User: The target is the DUF488 domain-containing protein from Burkholderiales, and the binder is a nanobody. Residues are numbered sequentially along each chain as shown.

Target sequence: MSNLGNKRPMISIRRAYEDPSVDDGYRVLVDRLWPRGRSKGSLKLDQWARELAPTDELRKWFAHDPQHWEVFQQRYRSELTEAEKLQLMQLLLANAAGRPITLVYGAKDEQHNQAVVLREVMSKLHLKITKILVAASSAMMAIFHVTPTAAIQLAISELRNSGYARRRICC

Starting nanobody, the first parent sequence: EVQLQASGGGLVQAGGSLRLSCAASRSISSLNWLGWYRQAPGKQRELVASISSGDATTYPDSVKGRFAISRDNAENTVYLQMNSLKPEDTAVYYCNTVDEDGRDFWGQGTQVTVSS

Co-folded model of the target and the binder:
Amino acid sequence: MSNLGNKRPMISIRRAYEDPSVDDGYRVLVDRLWPRGRSKGSLKLDQWARELAPTDELRKWFAHDPQHWEVFQQRYRSELTEAEKLQLMQLLLANAAGRPITLVYGAKDEQHNQAVVLREVMSKLHLKITKILVAASSAMMAIFHVTPTAAIQLAISELRNSGYARRRICC
Amino acid sequence: EVQLQASGGGLVQAGGSLRLSCAASRSISSLNWLGWYRQAPGKQRELVASISSGDATTYPDSVKGRFAISRDNAENTVYLQMNSLKPEDTAVYYCNTVDEDGRDFWGQGTQVTVSS
Repeated sequence: MSNLGNKRPMISIRRAYEDPSVDDGYRVLVDRLWPRGRSKGSLKLDQWARELAPTDELRKWFAHDPQHWEVFQQRYRSELTEAEKLQLMQLLLANAAGRPITLVYGAKDEQHNQAVVLREVMSKLHLKITKILVAASSAMMAIFHVTPTAAIQLAISELRNSGYARRRICC
Repeated sequence: EVQLQASGGGLVQAGGSLRLSCAASRSISSLNWLGWYRQAPGKQRELVASISSGDATTYPDSVKGRFAISRDNAENTVYLQMNSLKPEDTAVYYCNTVDEDGRDFWGQGTQVTVSS
């Protein structure tokens, strides 16, 4: 606890039966089922990511049994490696738009639940995406500094001819 | 209790467009989940679009940029605009909602067939 000396982590977890905090940022429910007794107004969710929750088969097998925790983690991580799940996690990060994310869960056991695993997986994914974006930004700076006139003209031509403007016209 | 009626399916050539509608028997503005799923023969049902609490929309990459979910609260209707359709989009499409008490409701499916 004392050795988590980093500033507030980008992704946190919070129980659905605790009051929301102004510091929660983008609040995402990660249960397949809606928490009993909680209203939409009390949860103050920005998103319900029910398709990222464990499959019903895995959830029922786990049944919140701590003796199953190690295997549950391995099986849930395996579920999250499927291409569809990876893409949903990437979309969740994009929807948060750089805000802190709070994964909301209903389980009473705060140490042995799916949000603990999902936070770990998404934190690694976020770091990987951030590294890719930093590398891409550095390459853009190198291009602009190599031959300023030519690099500027090429960058303008690429932006003018790229899909950026046409994608924004779509919809 | 929510009754859902999906419509708008049909046969379309690849590259074409369809708009699916899902009319609800009550106000949809307070519902916690509005979603479209599809199921092809022999495959599991999969999410293709959703609007959840906070009005966040979600699309898997297989349809992102081609499909758009929307709603009309005045008409209690959820829509799925499907553009640039591919034969792989052939499936029965289902609309789904979750009410304030966390209960799931499903519409009858509508068949979408995309010819190559």

All structures and outcomes here are computed, not measured: each mutant is judged by how its interface scores in a structure prediction model beside that of its parent. The first mutation is aspartate 104 to glycine, in CDR3. What does it do?

Expert: In the parent sequence, the binder's Asp104 forms a salt bridge with the target's Arg50. The mutant is far inferior by the score, so Asp104 stays. The model finds no reliable placement for Gly104 against the target. The likely reason is charge: glycine has no side chain and cannot offer Arg50 a negative partner.

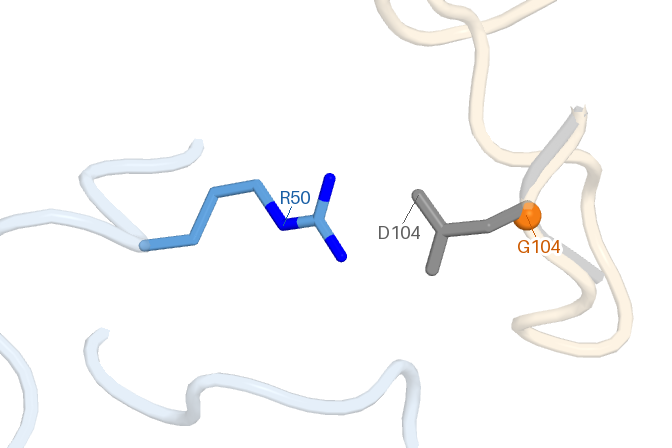
Aspartate 104 to glycine, with the old side chain in gray, the new residue in orange and the target's Arg50 in blue; the mutant is laid onto the parent's pose. Dashes in these pictures mark polar contacts in a single prediction; the description keeps to bonds found in a majority of the models.

User: Next come two mutations together in CDR2: serine 53 to arginine and alanine 56 to phenylalanine. What were the old residues doing?

Expert: Ser53 packs against the target's Leu45 and shares a backbone-to-backbone hydrogen bond with Gln47. Ala56 also rests on Gln47. The double mutant underperforms in silico by a wide margin, and the parent sequence is unchanged. Neither new residue gets a trustworthy position. Two large side chains replacing two small ones may not fit this contact, but the pair cannot show which one does the harm.

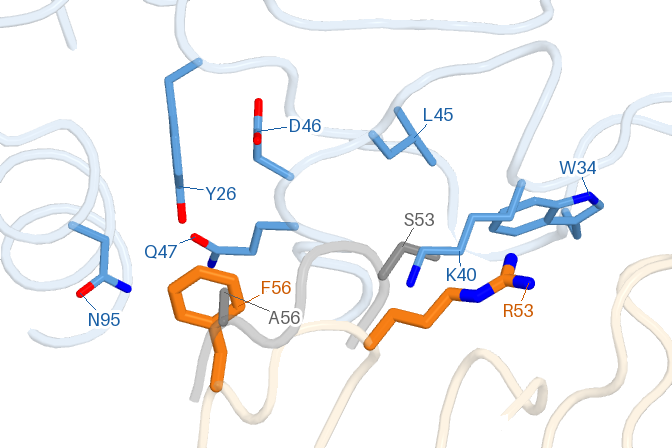
Serine 53 to arginine and alanine 56 to phenylalanine, near the target's Tyr26, Trp34, Lys40, Leu45, Asp46, Gln47 and Asn95.

User: What if serine 53 to arginine is paired instead with valine 98 to isoleucine in CDR3?

Expert: Ser53 has the contacts just described, and Val98 packs on the target's Trp48. This mutant, too, is expected to be a much weaker binder, so neither mutation is kept. Again the model commits to no placement for either new residue. Isoleucine is a modest change from valine, so arginine is the likelier suspect, perhaps because it brings positive charge near the target's Lys40. That remains a guess, since neither mutation is tested alone.

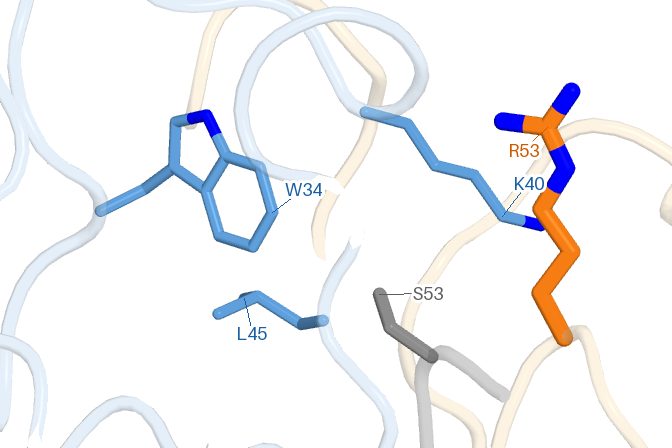
Serine 53 to arginine, near the target's Trp34, Lys40 and Leu45, with the mutant laid onto the parent's pose.

User: And threonine 58 to asparagine, at the far end of CDR2?

Expert: Thr58 packs on the target's Leu91. Predicted affinity is lower for the mutant, and threonine stays. Asn58 has no lasting contact with the target, and the whole pose shifts. Ser52 loses its hydrogen bond to the backbone of Trp48, Ala56 its packing on Gln47, and Asp61 its backbone hydrogen bond to Gln87. Asparagine is more polar than threonine, which may suit a leucine neighbour less well.

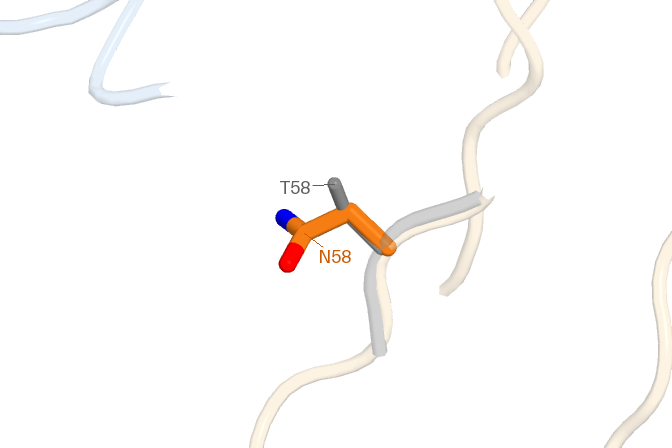
Threonine 58 to asparagine, with the old binder laid onto the new pose; no target residue is close enough to be drawn.

User: Position 53 again, now alone: serine 53 to tryptophan. Does a large aromatic residue help beside Leu45 and Gln47?

Expert: Serine there offers light packing on Leu45 and the backbone pairing with Gln47. The tryptophan mutant is inferior by the score, though not among the steepest drops, and is not carried forward. Trp53 does gain surface, packing on the target's Trp34, Lys40, Leu45, Gln47 and Trp48. Meanwhile Ser52 loses its hydrogen bond and packing at Trp48, and Ala56 loses Gln47. The bulk probably pushes its neighbours out of place, so more contact at one residue is not a better interface overall.

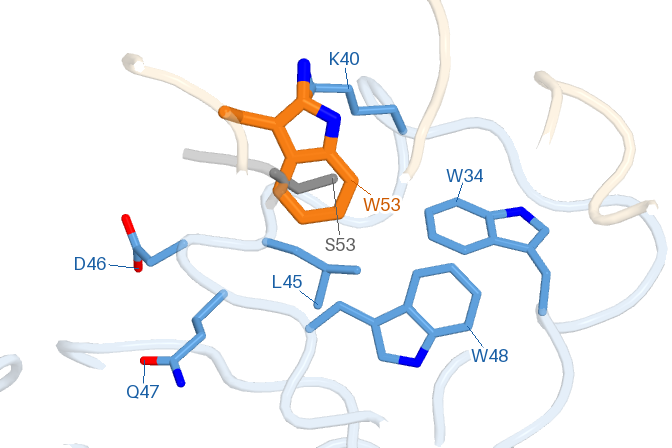
Serine 53 to tryptophan, among the target's Trp34, Lys40, Leu45, Asp46, Gln47 and Trp48.

User: Next door is glycine 54 to valine. What does the glycine do?

Expert: Gly54 only grazes the target's Leu45 and Asp46. Even so, the valine mutant is expected to bind far more weakly, and glycine remains. The model gives Val54 no dependable position. Valine adds a branched side chain where there was none, and there may be no room for it so close to the target.

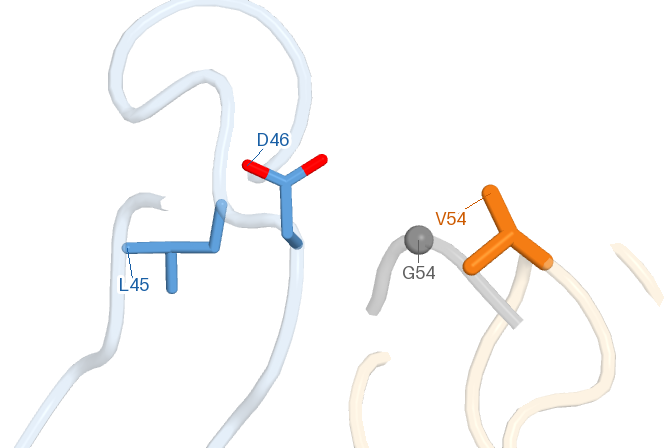
Glycine 54 to valine, beside the target's Leu45 and Asp46.

User: Moving to CDR1, what about serine 30 to aspartate?

Expert: Ser30 makes only slight contact with the target's Lys40. This mutant outperforms the parent sequence in silico, so Asp30 is carried forward. Asp30's own contact with Lys40 stays just as slight, but its neighbour Ser29 gains a backbone hydrogen bond to that lysine. A negative charge near a positive one is a plausible source of the gain, although the model shows no firm salt bridge.

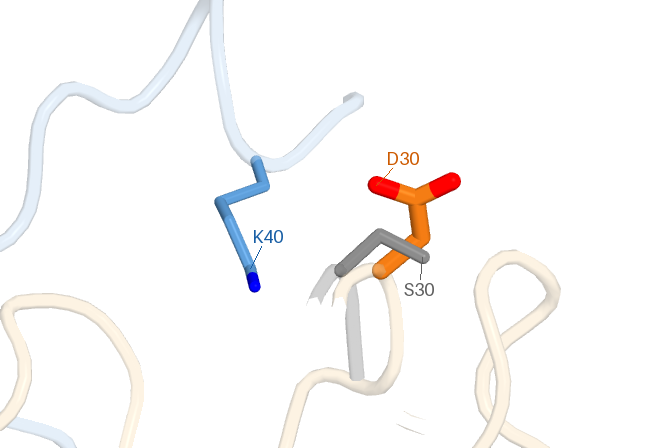
Serine 30 to aspartate, near the target's Lys40.

User: With Asp30 in the parent sequence, two mutations come together: serine 29 to glutamate and serine 52 to asparagine. What is at stake?

Expert: Ser29 holds its new backbone hydrogen bond to Lys40. Ser52 hydrogen-bonds to the backbone of the target's Trp48 and packs on that residue. The double mutant is far inferior by the score, and both serines stay. Neither replacement is placed with confidence. Asparagine is polar like serine but larger, which may upset the close fit at Trp48; the glutamate could equally be to blame.

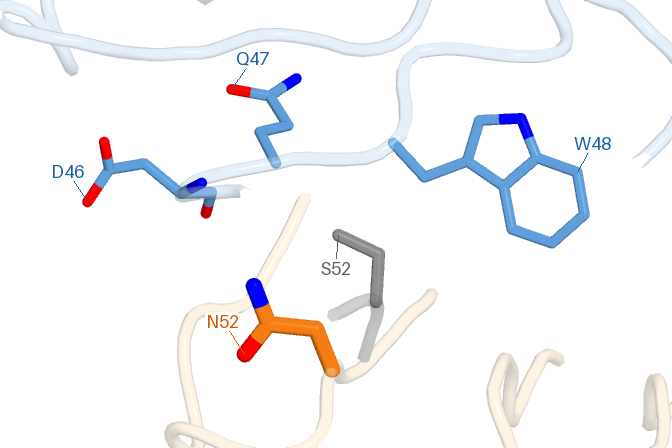
Serine 52 to asparagine, near the target's Asp46, Gln47 and Trp48, with the mutant laid onto the parent's pose.

User: Alanine 56 to serine looks tiny. Does it matter?

Expert: Ala56 packs on the target's Gln47. Predicted affinity is much lower for the serine mutant, so alanine stays. Ser56 keeps no steady contact, and the pose moves. Asn32 and Ser53 pick up contacts around Ser39 and Lys40, but Trp33 loses Arg50 and Ser52 loses Trp48. Serine's added polarity may disfavour the original packing, though so large a drop from so small a change is hard to explain fully.

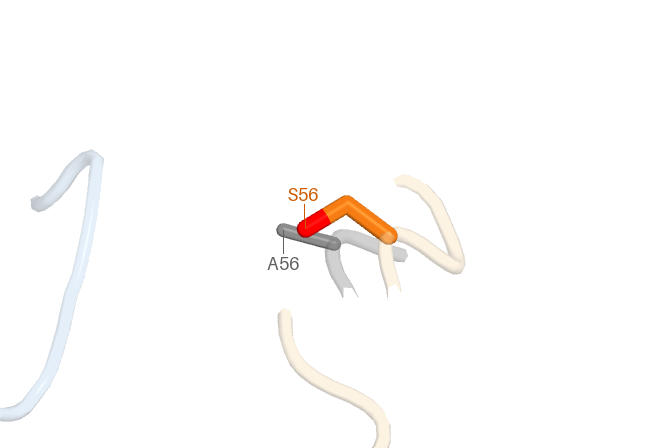
Alanine 56 to serine, with the old binder laid onto the new pose; no target residue is close enough to be drawn.

User: Back in CDR1, leucine 31 to phenylalanine comes with tryptophan 33 to tyrosine. What do the originals contribute?

Expert: Leu31 makes a backbone hydrogen bond to Lys40, and Trp33 packs on the target's Trp48 and Arg50. The double mutant is superior by the score, and both mutations join the parent sequence. Phe31 keeps the backbone bond and Tyr33 keeps both packing partners, while Ser29 loses its bond to Lys40 and Thr58 its packing on Leu91. The contacts therefore don't account for the gain, and it can't be assigned to either mutation. They do show that tyrosine, also aromatic, can fill tryptophan's role here.

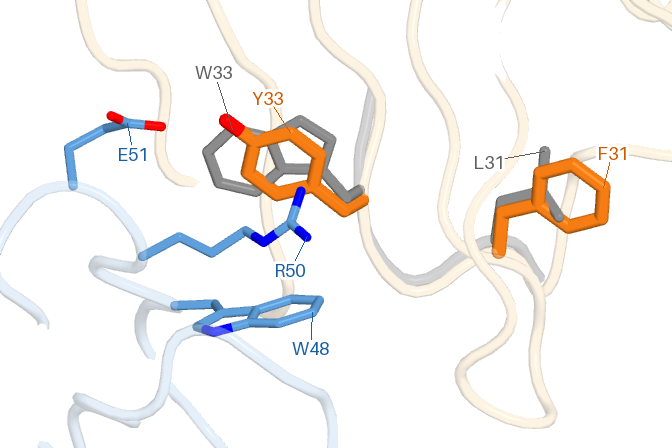
Leucine 31 to phenylalanine and tryptophan 33 to tyrosine, near the target's Trp48, Arg50 and Glu51.

User: Position 56 once more: alanine 56 to glycine, which is smaller still?

Expert: Alanine is still packing on Gln47 in the new parent sequence. The glycine mutant underperforms badly in silico, and alanine is kept. Gly56 has no stable contact, and Ser53 loses its backbone pairing with Gln47. Without a side chain, glycine cannot supply alanine's small nonpolar contact, and its flexibility may loosen the loop.

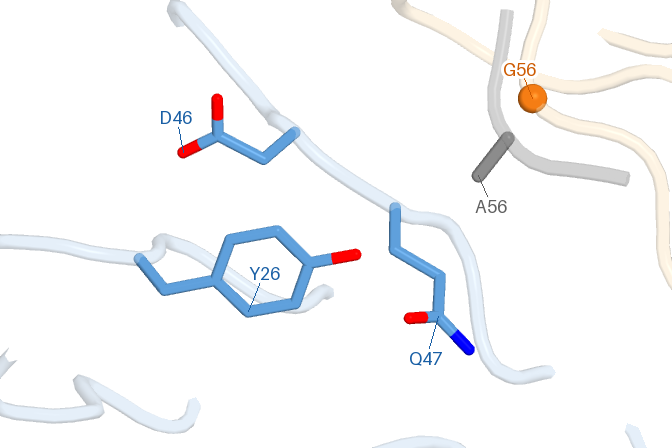
Alanine 56 to glycine, near the target's Tyr26, Asp46 and Gln47.

User: Serine 52 to threonine keeps the hydroxyl. Is that enough?

Expert: Ser52 uses its side chain to hydrogen-bond with the backbone of Trp48, and it packs there too. Threonine is expected to make a far weaker binder, so serine stays. The model offers no settled position for Thr52. Since the hydroxyl is retained, the extra methyl group is the likely problem, which suggests a tight fit.

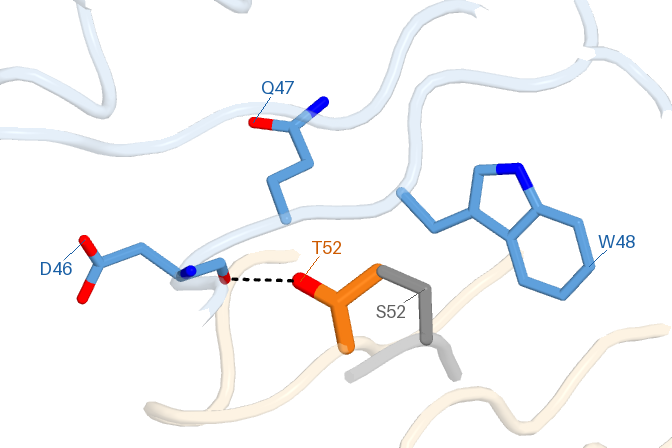
Serine 52 to threonine, near the target's Asp46, Gln47 and Trp48.

User: Could serine 53 to aspartate exploit the nearby Lys40?

Expert: The serine it replaces packs on Leu45 and pairs through its backbone with Gln47. Asp53 does form a salt bridge with Lys40, yet the mutant is far inferior by the score and is dropped. The packing on Leu45 and the pairing with Gln47 both disappear. One new charge pair apparently doesn't repay those losses.

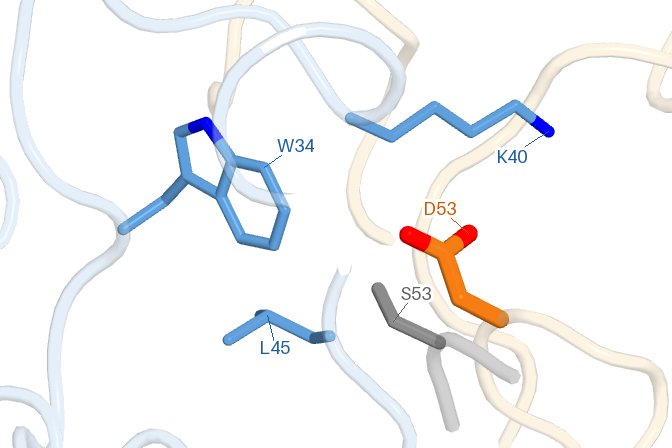
Serine 53 to aspartate, near the target's Trp34, Lys40 and Leu45.

User: Tyrosine 33 to leucine keeps a sizeable nonpolar side chain. How does it compare?

Expert: Tyr33 packs on Trp48 and Arg50. Predicted affinity falls sharply with leucine, and tyrosine remains. Leu33 has no convincing placement. Leucine lacks an aromatic ring, which is probably what suits a tryptophan and an arginine side by side.

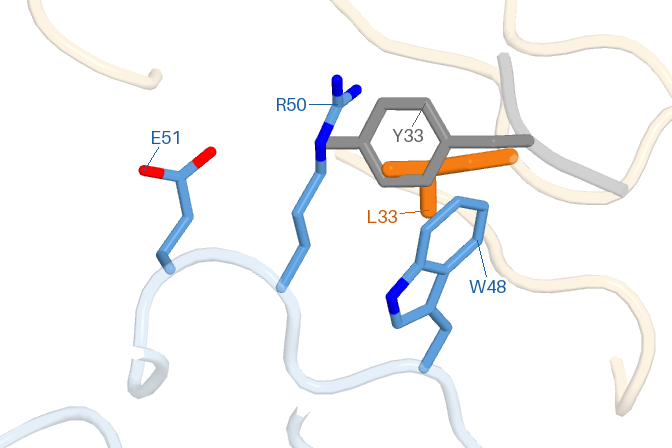
Tyrosine 33 to leucine, near the target's Trp48, Arg50 and Glu51.

User: If aromatics suit this area, what about asparagine 32 to tryptophan?

Expert: Asn32 sits against the target's Trp34 and Trp48. The tryptophan mutant is predicted to bind much less well, and asparagine stays. Trp32 cannot be positioned reliably. It is far larger than asparagine, so crowding is the simplest explanation: an aromatic side chain that works at 33 need not fit at 32.

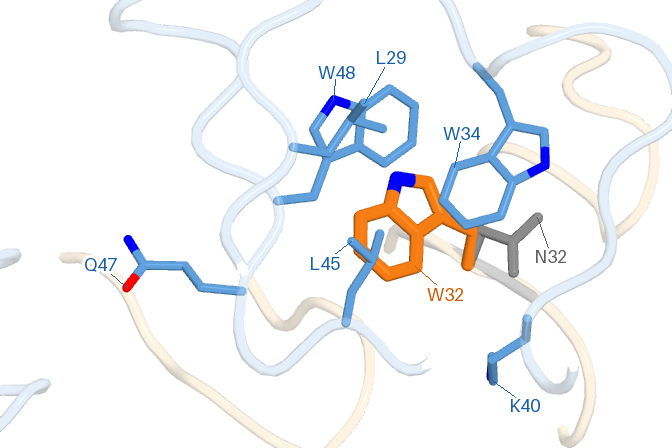
Asparagine 32 to tryptophan, near the target's Leu29, Trp34, Lys40, Leu45, Gln47 and Trp48, with the mutant laid onto the parent's pose.

User: Then serine 52 to methionine, a long, flexible, nonpolar side chain?

Expert: It replaces the serine that bonds to the backbone of Trp48 and packs on it. The mutant underperforms the parent sequence by a large margin in silico, so it is rejected. Met52 packs widely, on Trp34, Leu45, Gln47 and Trp48, but the pose shifts: Tyr33 loses Arg50, Leu47 loses Glu51 and Ser53 loses Leu45. Methionine cannot replace the hydroxyl's hydrogen bond, and its size may drive the shift.

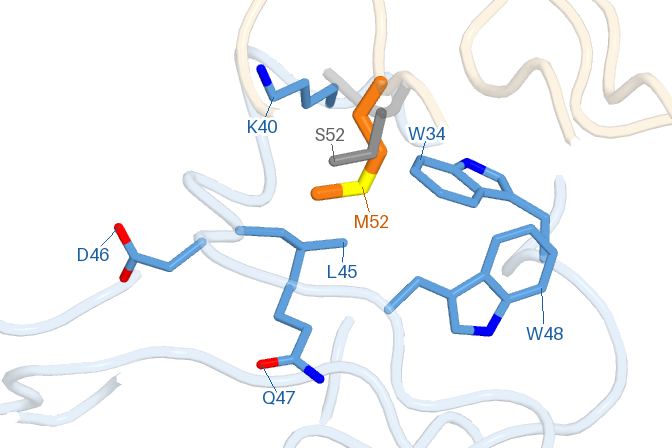
Serine 52 to methionine, near the target's Trp34, Lys40, Leu45, Asp46, Gln47 and Trp48, with the old binder laid onto the new pose.

User: What about threonine 57 to isoleucine, at the edge of CDR2?

Expert: Thr57 merely brushes the target's Leu91. The isoleucine mutant is expected to be a stronger binder, and Ile57 enters the parent sequence. It has no steady contact of its own, while Ser53 gains packing on Trp34. Nothing in the contacts directly explains the benefit; an indirect effect on the loop is possible.

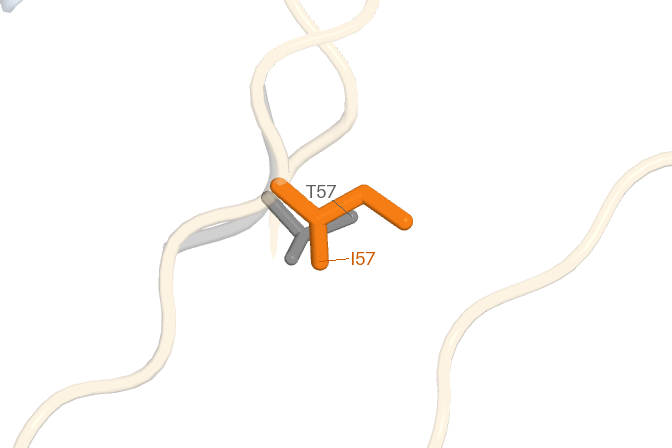
Threonine 57 to isoleucine; no target residue is close enough to be drawn.

User: And aspartate 101 to glycine, in CDR3?

Expert: Asp101 has no steady contact with the target. The mutant scores about level with the parent sequence, and aspartate is retained. Gly101 just grazes Trp34. With so little contact before or after, a neutral result is unsurprising.

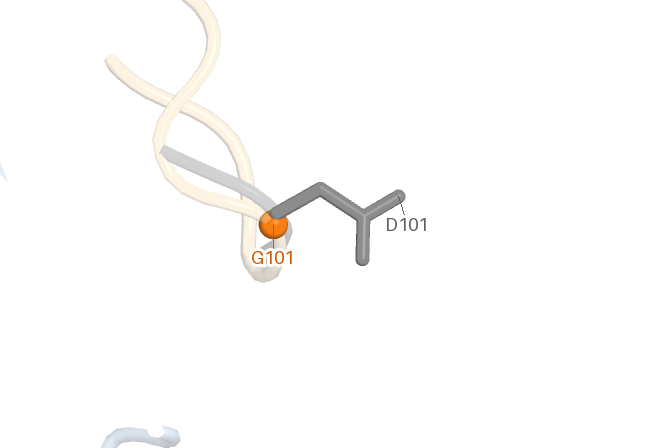
Aspartate 101 to glycine; no target residue is close enough to be drawn.

User: Which design is the overall best, and what does this target want from a binder?

Expert: The best is the parent sequence as it now stands, carrying serine 30 to aspartate, leucine 31 to phenylalanine, tryptophan 33 to tyrosine and threonine 57 to isoleucine. It is predicted to be far superior to the starting nanobody.

Final sequence: EVQLQASGGGLVQAGGSLRLSCAASRSISDFNYLGWYRQAPGKQRELVASISSGDAITYPDSVKGRFAISRDNAENTVYLQMNSLKPEDTAVYYCNTVDEDGRDFWGQGTQVTVSS

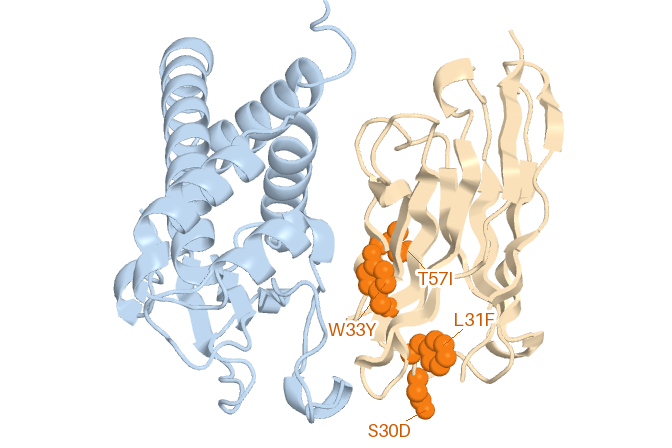
The whole final complex, with the target in pale blue, the binder in pale orange and the side chains that differ from the start as orange spheres.

The predictions favor an acid at 104 to pair with the target's Arg50, and an aromatic at 33 to pack on Trp48 and Arg50; tyrosine and tryptophan both keep that packing, while leucine fares far worse. In CDR2 they favor small residues. Serine at 52 bonds to the backbone of Trp48, and even threonine is too much. Serine at 53 packs on Leu45 and pairs with Gln47; tryptophan and aspartate each gain contacts but score worse, and arginine appears only in failing pairs. Glycine suits 54, and alanine suits 56 better than glycine or serine.

Around the edges, aspartate at 30 near Lys40 and isoleucine at 57 are favored, as is threonine over asparagine at 58. Asparagine at 32 is preferred to tryptophan, and 101 tolerates glycine. What phenylalanine 31 adds is unresolved, because it arrives together with tyrosine 33.

What to avoid, then, is bulk in the tight stretch from 52 to 56, and any new contact bought by giving up the bonds to Trp48 and Gln47. One untested spot is the binder's Glu46, which sits near the target's Glu84, where like charges may repel.